Client: My target is an Fe2OG dioxygenase domain-containing protein from Pseudomonadota: MPLVRNNERVMVEAPGWVALLWQRLGQVALPAVGTRVAQGLPKDLRFYKYAPGQRFKMHKDGPWMESGLTSQLTLLVYLNDDFSGGTTDFREFAVAPRTGSALLFVHDTWHEGTAVTEGTKYVLRSDVLYG

My starting design is a 64-residue minibinder: MKKEFVYEIETYLSKDGNNRVTNIKQYEIVNGKPILTKIIMIIDLAFFSDEETSQQLINYIEGR

In silico complex, binder last:
Amino acid sequence: MPLVRNNERVMVEAPGWVALLWQRLGQVALPAVGTRVAQGLPKDLRFYKYAPGQRFKMHKDGPWMESGLTSQLTLLVYLNDDFSGGTTDFREFAVAPRTGSALLFVHDTWHEGTAVTEGTKYVLRSDVLYG
Amino acid sequence: MKKEFVYEIETYLSKDGNNRVTNIKQYEIVNGKPILTKIIMIIDLAFFSDEETSQQLINYIEGR
Repeated sequence: MPLVRNNERVMVEAPGWVALLWQRLGQVALPAVGTRVAQGLPKDLRFYKYAPGQRFKMHKDGPWMESGLTSQLTLLVYLNDDFSGGTTDFREFAVAPRTGSALLFVHDTWHEGTAVTEGTKYVLRSDVLYG
Repeated sequence: MKKEFVYEIETYLSKDGNNRVTNIKQYEIVNGKPILTKIIMIIDLAFFSDEETSQQLINYIEGR
């Protein structure tokens, strides 16, 4: 199944940004999954750029494994909102991006990034590791 | 045998009071116990409510 990824996905080792995101997540109540609790974020961050017409079709995310931990939650951070379209659509509702807001959901959740119609959408993607 | 789901929407302020957090939760009832099966958590603003921080990340992505 081809994703519309003509652009390189940029994976960047960014320990400062990772530490900041993790520190900020300390302000919220991350749920336990069974007996496992949230431990941290992967050392690399992913960035996605959507030009007009680009989308990420309906899918579920896969787990990331790192340092003996397995991720359970997807983390999205919207880096801008000066574009049209580009919602994160869960079958029952959609989240409209707001600059700086974050969205977390269990990997086993159907979702899509709807088409950007004007402007460029930038999203930071990470995962929450559990153990 | 019939699966039973319970849904919960909760809203709270972050520990520092700067973010409104909304959780949409789904639990499956297994042997009388609610087991969290899905969550969508929306953290409104405050991670990068500062436009400068978000712009720094965009500049980094674009190779500035």

Where do they meet?

Consultant: The binder's third strand pairs with the target strand carrying Ala102 and Leu104. A binder loop lies by target Arg24 and Gln27, and the binder's helix rests against target Trp17, Leu79 and Tyr122. Every structure and outcome here is a computed view of the interface, with no lab measurement behind it.

Client: Taking the start as the current lead, what does M41L do?

Consultant: Predicted affinity falls. In the third strand, leucine keeps methionine's backbone hydrogen bond and packing with target Leu104, so the local contacts offer no explanation. Elsewhere, binder Tyr12 and Lys38 lose hydrogen bonds to the target, while Tyr7 gains one.

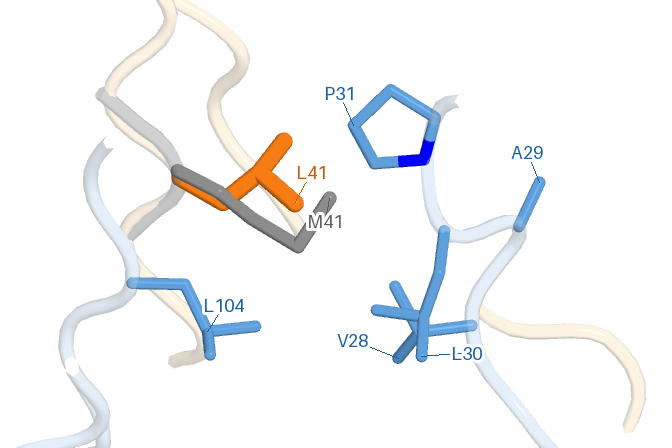
M41L, with the old side chain gray, the new one orange, and target residues including Val28 and Leu104 blue. The close-ups each come from a single predicted structure, whose polar contacts are dashed; some don't hold up in repeat predictions, and the text doesn't count them.

Client: What about N19D?

Consultant: Predicted affinity rises, and this mutant becomes the current lead. The loop asparagine has no consistent partner, whereas aspartate forms a salt bridge with target Arg24. Adding a negative charge at nearly the same size probably accounts for the gain.

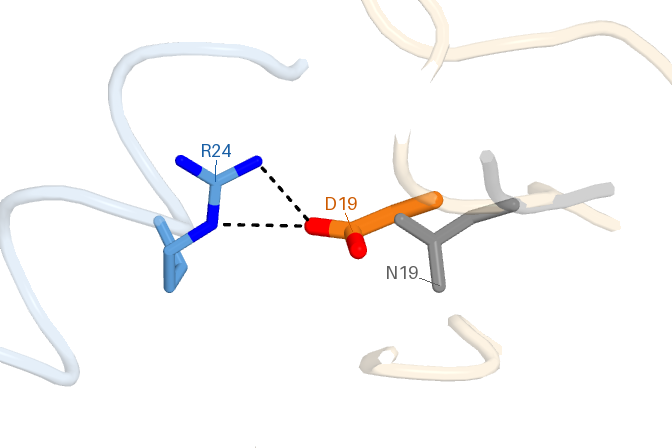
N19D beside target Arg24.

Client: How does I43L+I58Y compare?

Consultant: It is far inferior by the score. Binder Leu43 preserves the strand's contacts with target Val28, Ala102 and Leu104. In the helix, however, Tyr58 loses isoleucine's contacts with target Leu79 and Tyr122. The ring may fit poorly there, though neither mutation is tested alone.

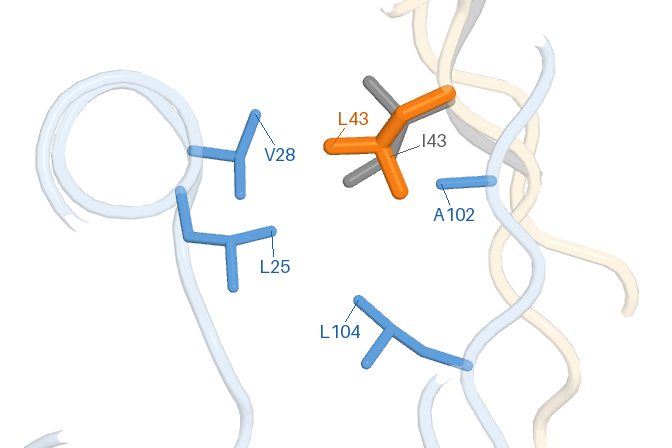
I43L among target Leu25, Val28, Ala102 and Leu104.

Client: And D16Y?

Consultant: Predicted affinity is about level, so the current lead stays. Tyrosine still rests against target Gln27, but this loop position gives up its hydrogen bond there and its salt bridge to target Arg24. That bridge seems dispensable, perhaps because binder Asp19 also pairs with the arginine.

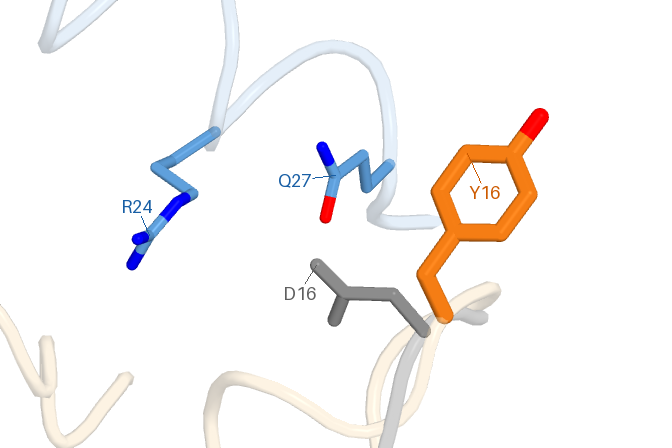
D16Y near target Arg24 and Gln27.

Client: What happens with L45F+I58L?

Consultant: The two designs are comparable by the score, and neither mutation is kept. In its loop, binder Phe45 meets target Arg24, Gly100 and Ala102 as leucine does. In the helix, Leu58 retains target Tyr122 but loses Leu79. Together, these hydrophobic replacements appear tolerated.

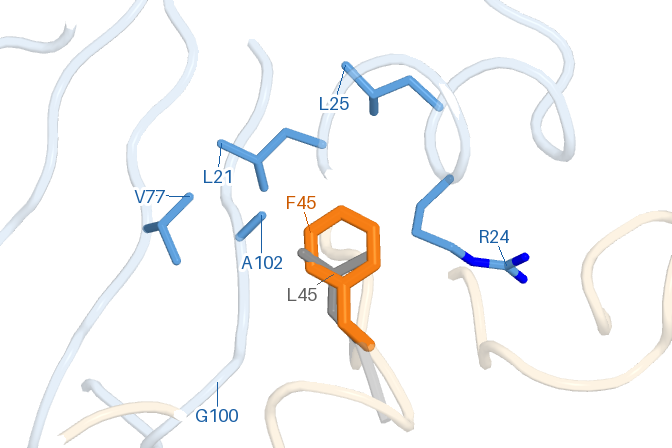
L45F with target residues including Arg24, Gly100 and Ala102.

Client: How does D19K+I61V fare?

Consultant: It is much less likely to bind, by the model. Lys19 loses the salt bridge to target Arg24, and the bridge from binder Asp16 goes too. The helix's Val61 still touches target Phe47. A positive charge near arginine is the likelier culprit, but the smaller valine could contribute.

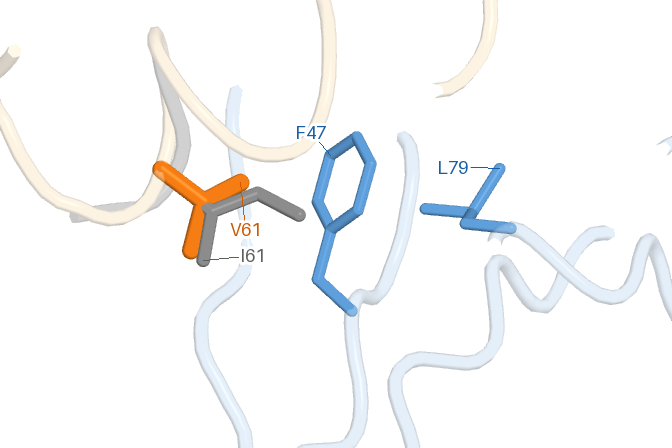
I61V near target Phe47 and Leu79.

Client: What does I42M do?

Consultant: Predicted affinity falls. Methionine keeps this strand position's contact with target Val95 and adds Leu103, so the contacts don't explain the drop. One possibility is that beta-branched isoleucine supports the strand better.

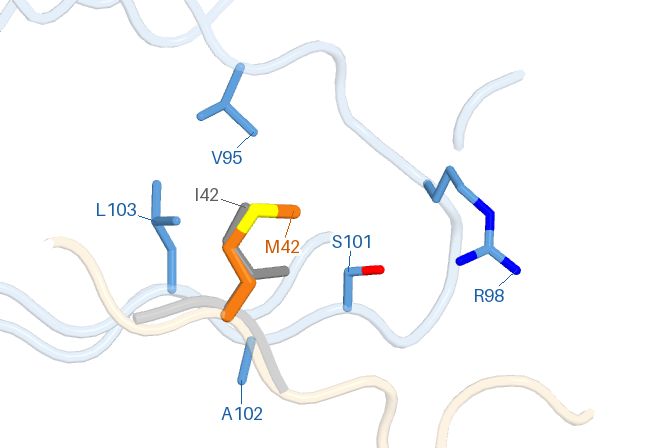
I42M with target residues including Val95 and Leu103.

Client: And N18I+M41L?

Consultant: This mutant is superior by the score, and both mutations enter the current lead. Ile18 only grazes target Arg24 from the loop, as asparagine does. Leu41 holds on to target Leu104 but loses methionine's contact with Val28. These contacts don't account for the gain. M41L alone is unfavorable in the starting design, which hints at a role for Ile18, but the background now includes Asp19, so the credit stays with the pair.

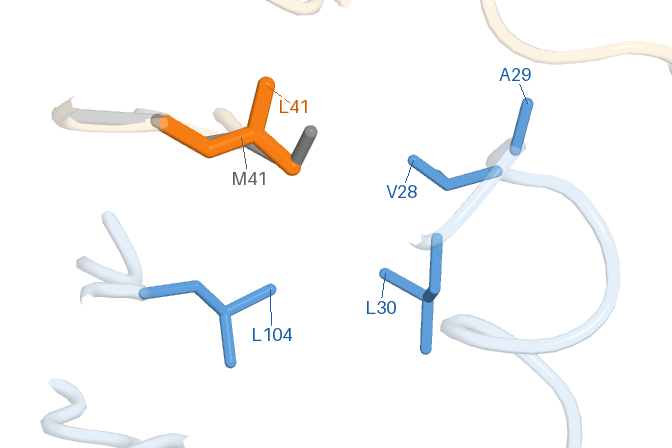
M41L beside target Val28, Ala29, Leu30 and Leu104.

Client: What about L41A?

Consultant: Binding is less likely, by the model. Alanine keeps the backbone hydrogen bond with target Leu104 but no longer packs against it. A methyl group is probably too small to cover this hydrophobic surface.

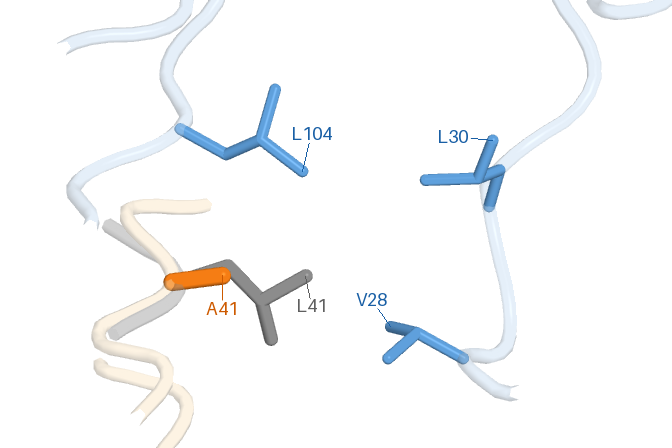
L41A with target Val28, Leu30 and Leu104.

Client: How does F48R come out?

Consultant: It is inferior by the score. The loop phenylalanine sits against target Trp17, Leu20, Leu21 and Gly100, while arginine finds no lasting contact. This largely nonpolar patch presumably offers little to a charged side chain.

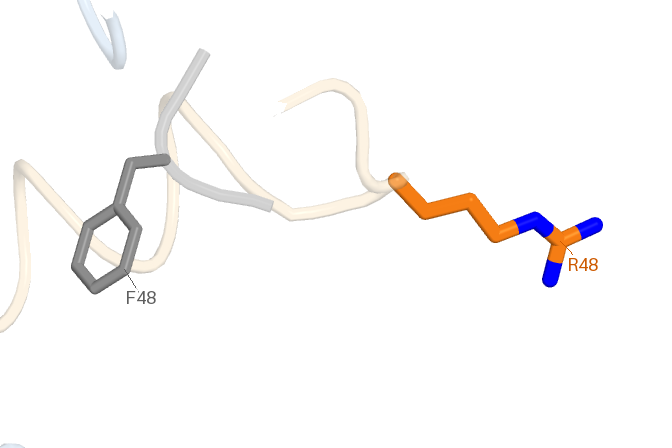
F48R, with the old binder laid onto the new pose and no target residue close enough to draw.

Client: And I39T+S49A?

Consultant: Predicted affinity hardly moves, and the pair is left out. Strand position 39 only skims target Leu104 and Phe105 with either side chain. In the loop, Ala49 lacks the hydroxyl that lets serine bond to the backbone of target Thr99. Neither position seems to contribute much, unless their effects cancel.

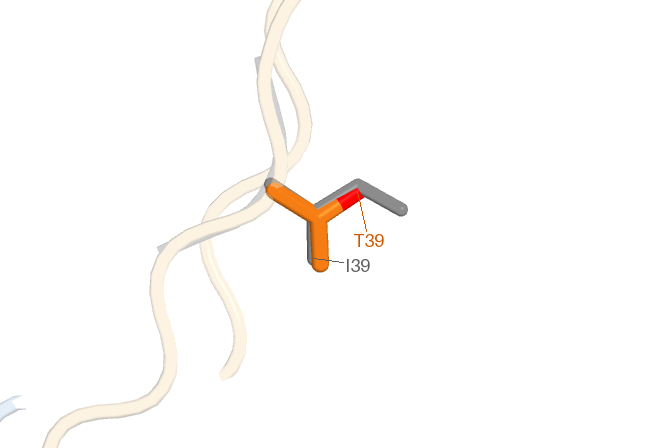
I39T, with no target residue near enough to show.

Client: What does D19Q give?

Consultant: Predicted affinity falls. Glutamine lies against target Arg24 and hydrogen-bonds to both its side chain and its backbone, but the salt bridge is gone. Neutral hydrogen bonds apparently cannot replace aspartate's charge pairing here.

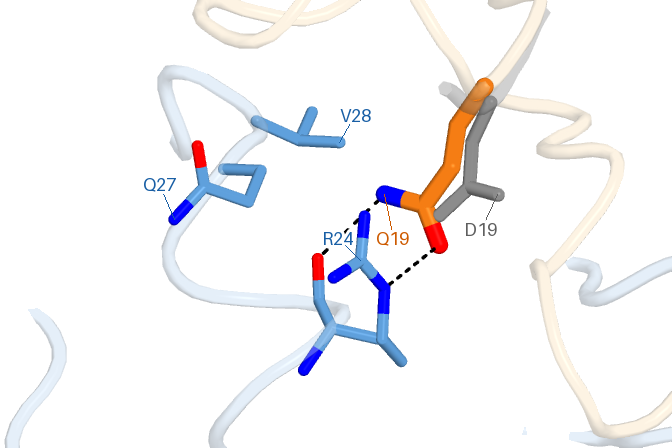
D19Q near target Arg24, Gln27 and Val28.

Client: How about E62D?

Consultant: The mutant is more likely to bind, by the model, and becomes the current lead. Just past the helix, aspartate keeps glutamate's salt bridge with target Lys49 and hydrogen bond with target Tyr122. Binder Gln56 and Leu57 gain contacts with target Trp17 and Leu124, respectively, while binder Ser54 eases off target Leu79. The shorter side chain may let the helix settle more favorably.

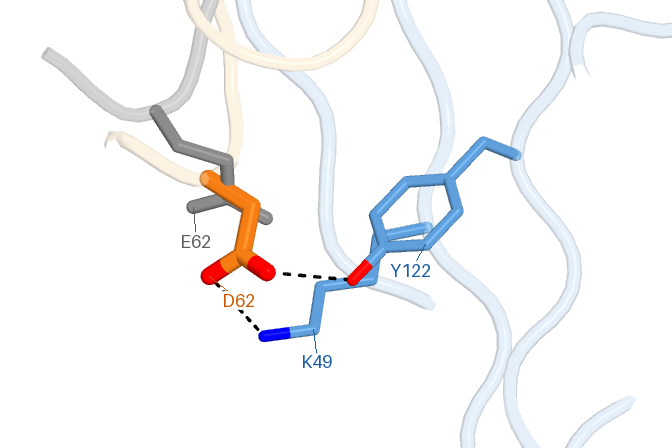
E62D beside target Lys49 and Tyr122.

Client: What is the effect of S54T?

Consultant: It roughly ties by the score, so serine stays. Threonine's extra methyl group lets this helix position rest on target Leu79, which serine only brushes, but the added contact brings no evident benefit.

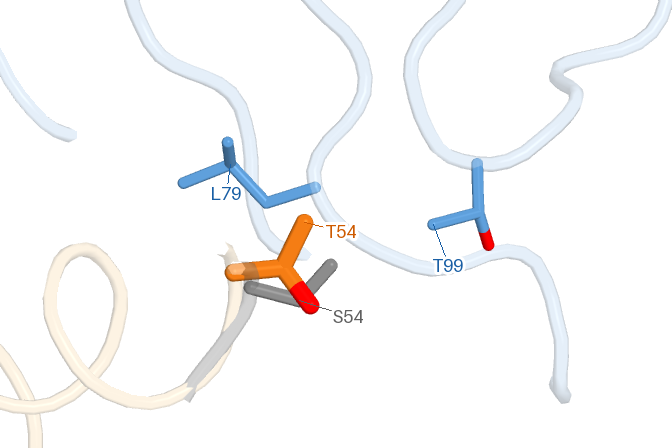
S54T near target Leu79 and Thr99.

Client: And Q26E?

Consultant: Predicted affinity falls sharply. Gln26, in the binder's second strand, hydrogen-bonds to target Glu92. Glutamate instead puts two negative charges together, and binder Lys38 also loses its salt bridge to Glu92. With the shape almost unchanged, repulsion is the likely cause.

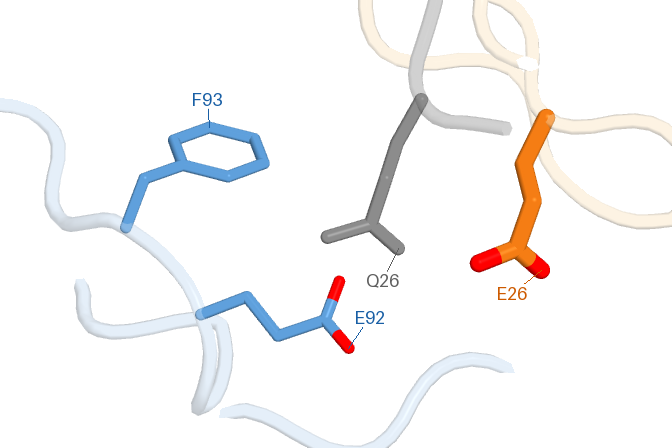
Q26E beside target Glu92 and Phe93.

Client: What happens with F47W?

Consultant: It is about as likely to bind, by the model, and is not adopted. The binder's loop Phe47 leans on target Leu20 and Arg24, whereas tryptophan makes only glancing contact with Arg24. That packing may matter little.

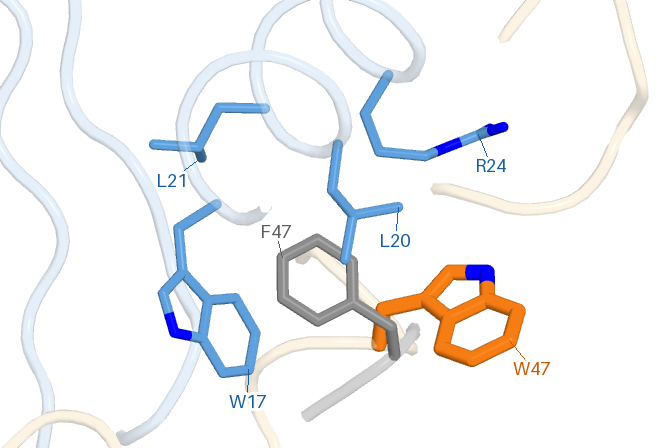
F47W with target Trp17, Leu20, Leu21 and Arg24.

Client: How does F48M compare?

Consultant: Predicted affinity is essentially unchanged, so phenylalanine remains. In the current lead, binder Phe48 now only brushes target Thr99 and Gly100, and methionine settles against Gly100. Taken with F48R, this suggests that nonpolar character matters more than the ring.

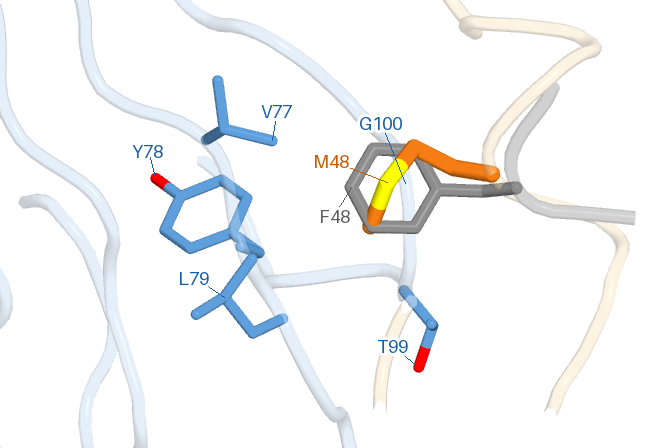
F48M with target residues including Thr99 and Gly100.

Client: What about D19E+N23S?

Consultant: By the score, it is inferior. Glu19 keeps the salt bridge to target Arg24, and position 23 in the second strand has no regular partner before or after. Elsewhere, packing on target Trp17, Arg24 and Leu124 thins. Glutamate's extra length may shift the binder, but the serine could also be responsible.

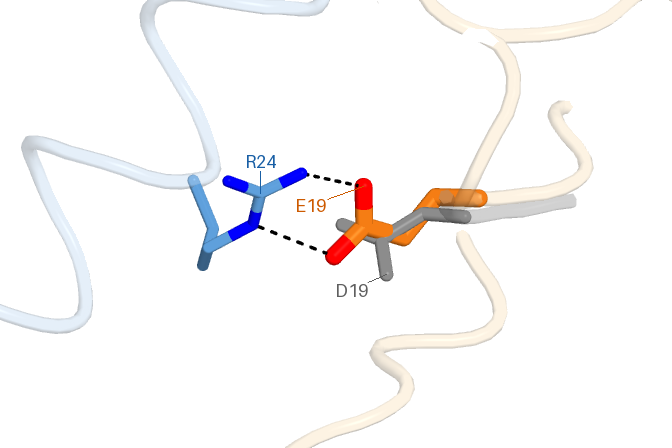
D19E beside target Arg24.

Client: Which design is best overall?

Consultant: The one carrying N18I+N19D+M41L+E62D. It is far superior to the start by the score, and its interface is predicted with confidence: MKKEFVYEIETYLSKDGIDRVTNIKQYEIVNGKPILTKIILIIDLAFFSDEETSQQLINYIDGR

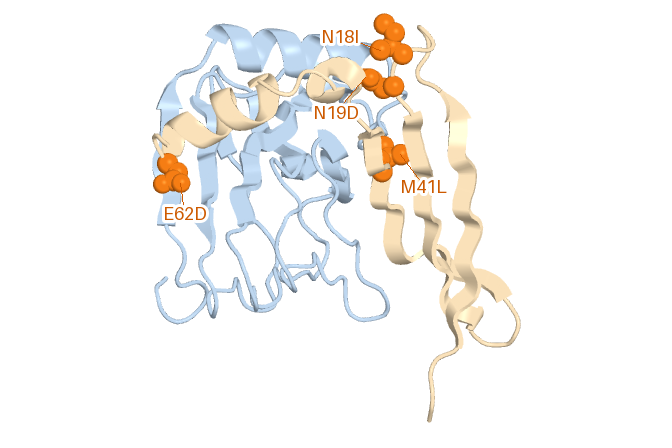
The whole final complex, with the target pale blue, the binder pale orange and the side chains that differ from the start as orange spheres.

Client: So what does this target want from a binder?

Consultant: The predictions favor a paired strand with hydrophobic side chains, flanked by matched polar groups. Binder Leu41 and Ile43 make backbone hydrogen bonds to target Leu104 and Ala102, while binder Ile40 meets target Phe90, Phe93 and Phe105. The helix adds nonpolar packing through Leu57, Ile58, Tyr60 and Ile61.

Around that core, they favor aspartate at 19 for target Arg24, aspartate over glutamate at 62 for target Lys49 and Tyr122, and a neutral hydrogen-bond donor at 26 for target Glu92. They also prefer isoleucine to methionine at 42, a nonpolar residue at 48, and a sizable hydrophobic one at 41, where leucine comes out ahead only alongside Ile18 and Asp19.

They argue against negative charge at 26, losing the charge at 19, alanine at 41 and arginine at 48. The pairs I43L+I58Y, D19K+I61V and D19E+N23S are also disfavored, though the blame within each remains unresolved.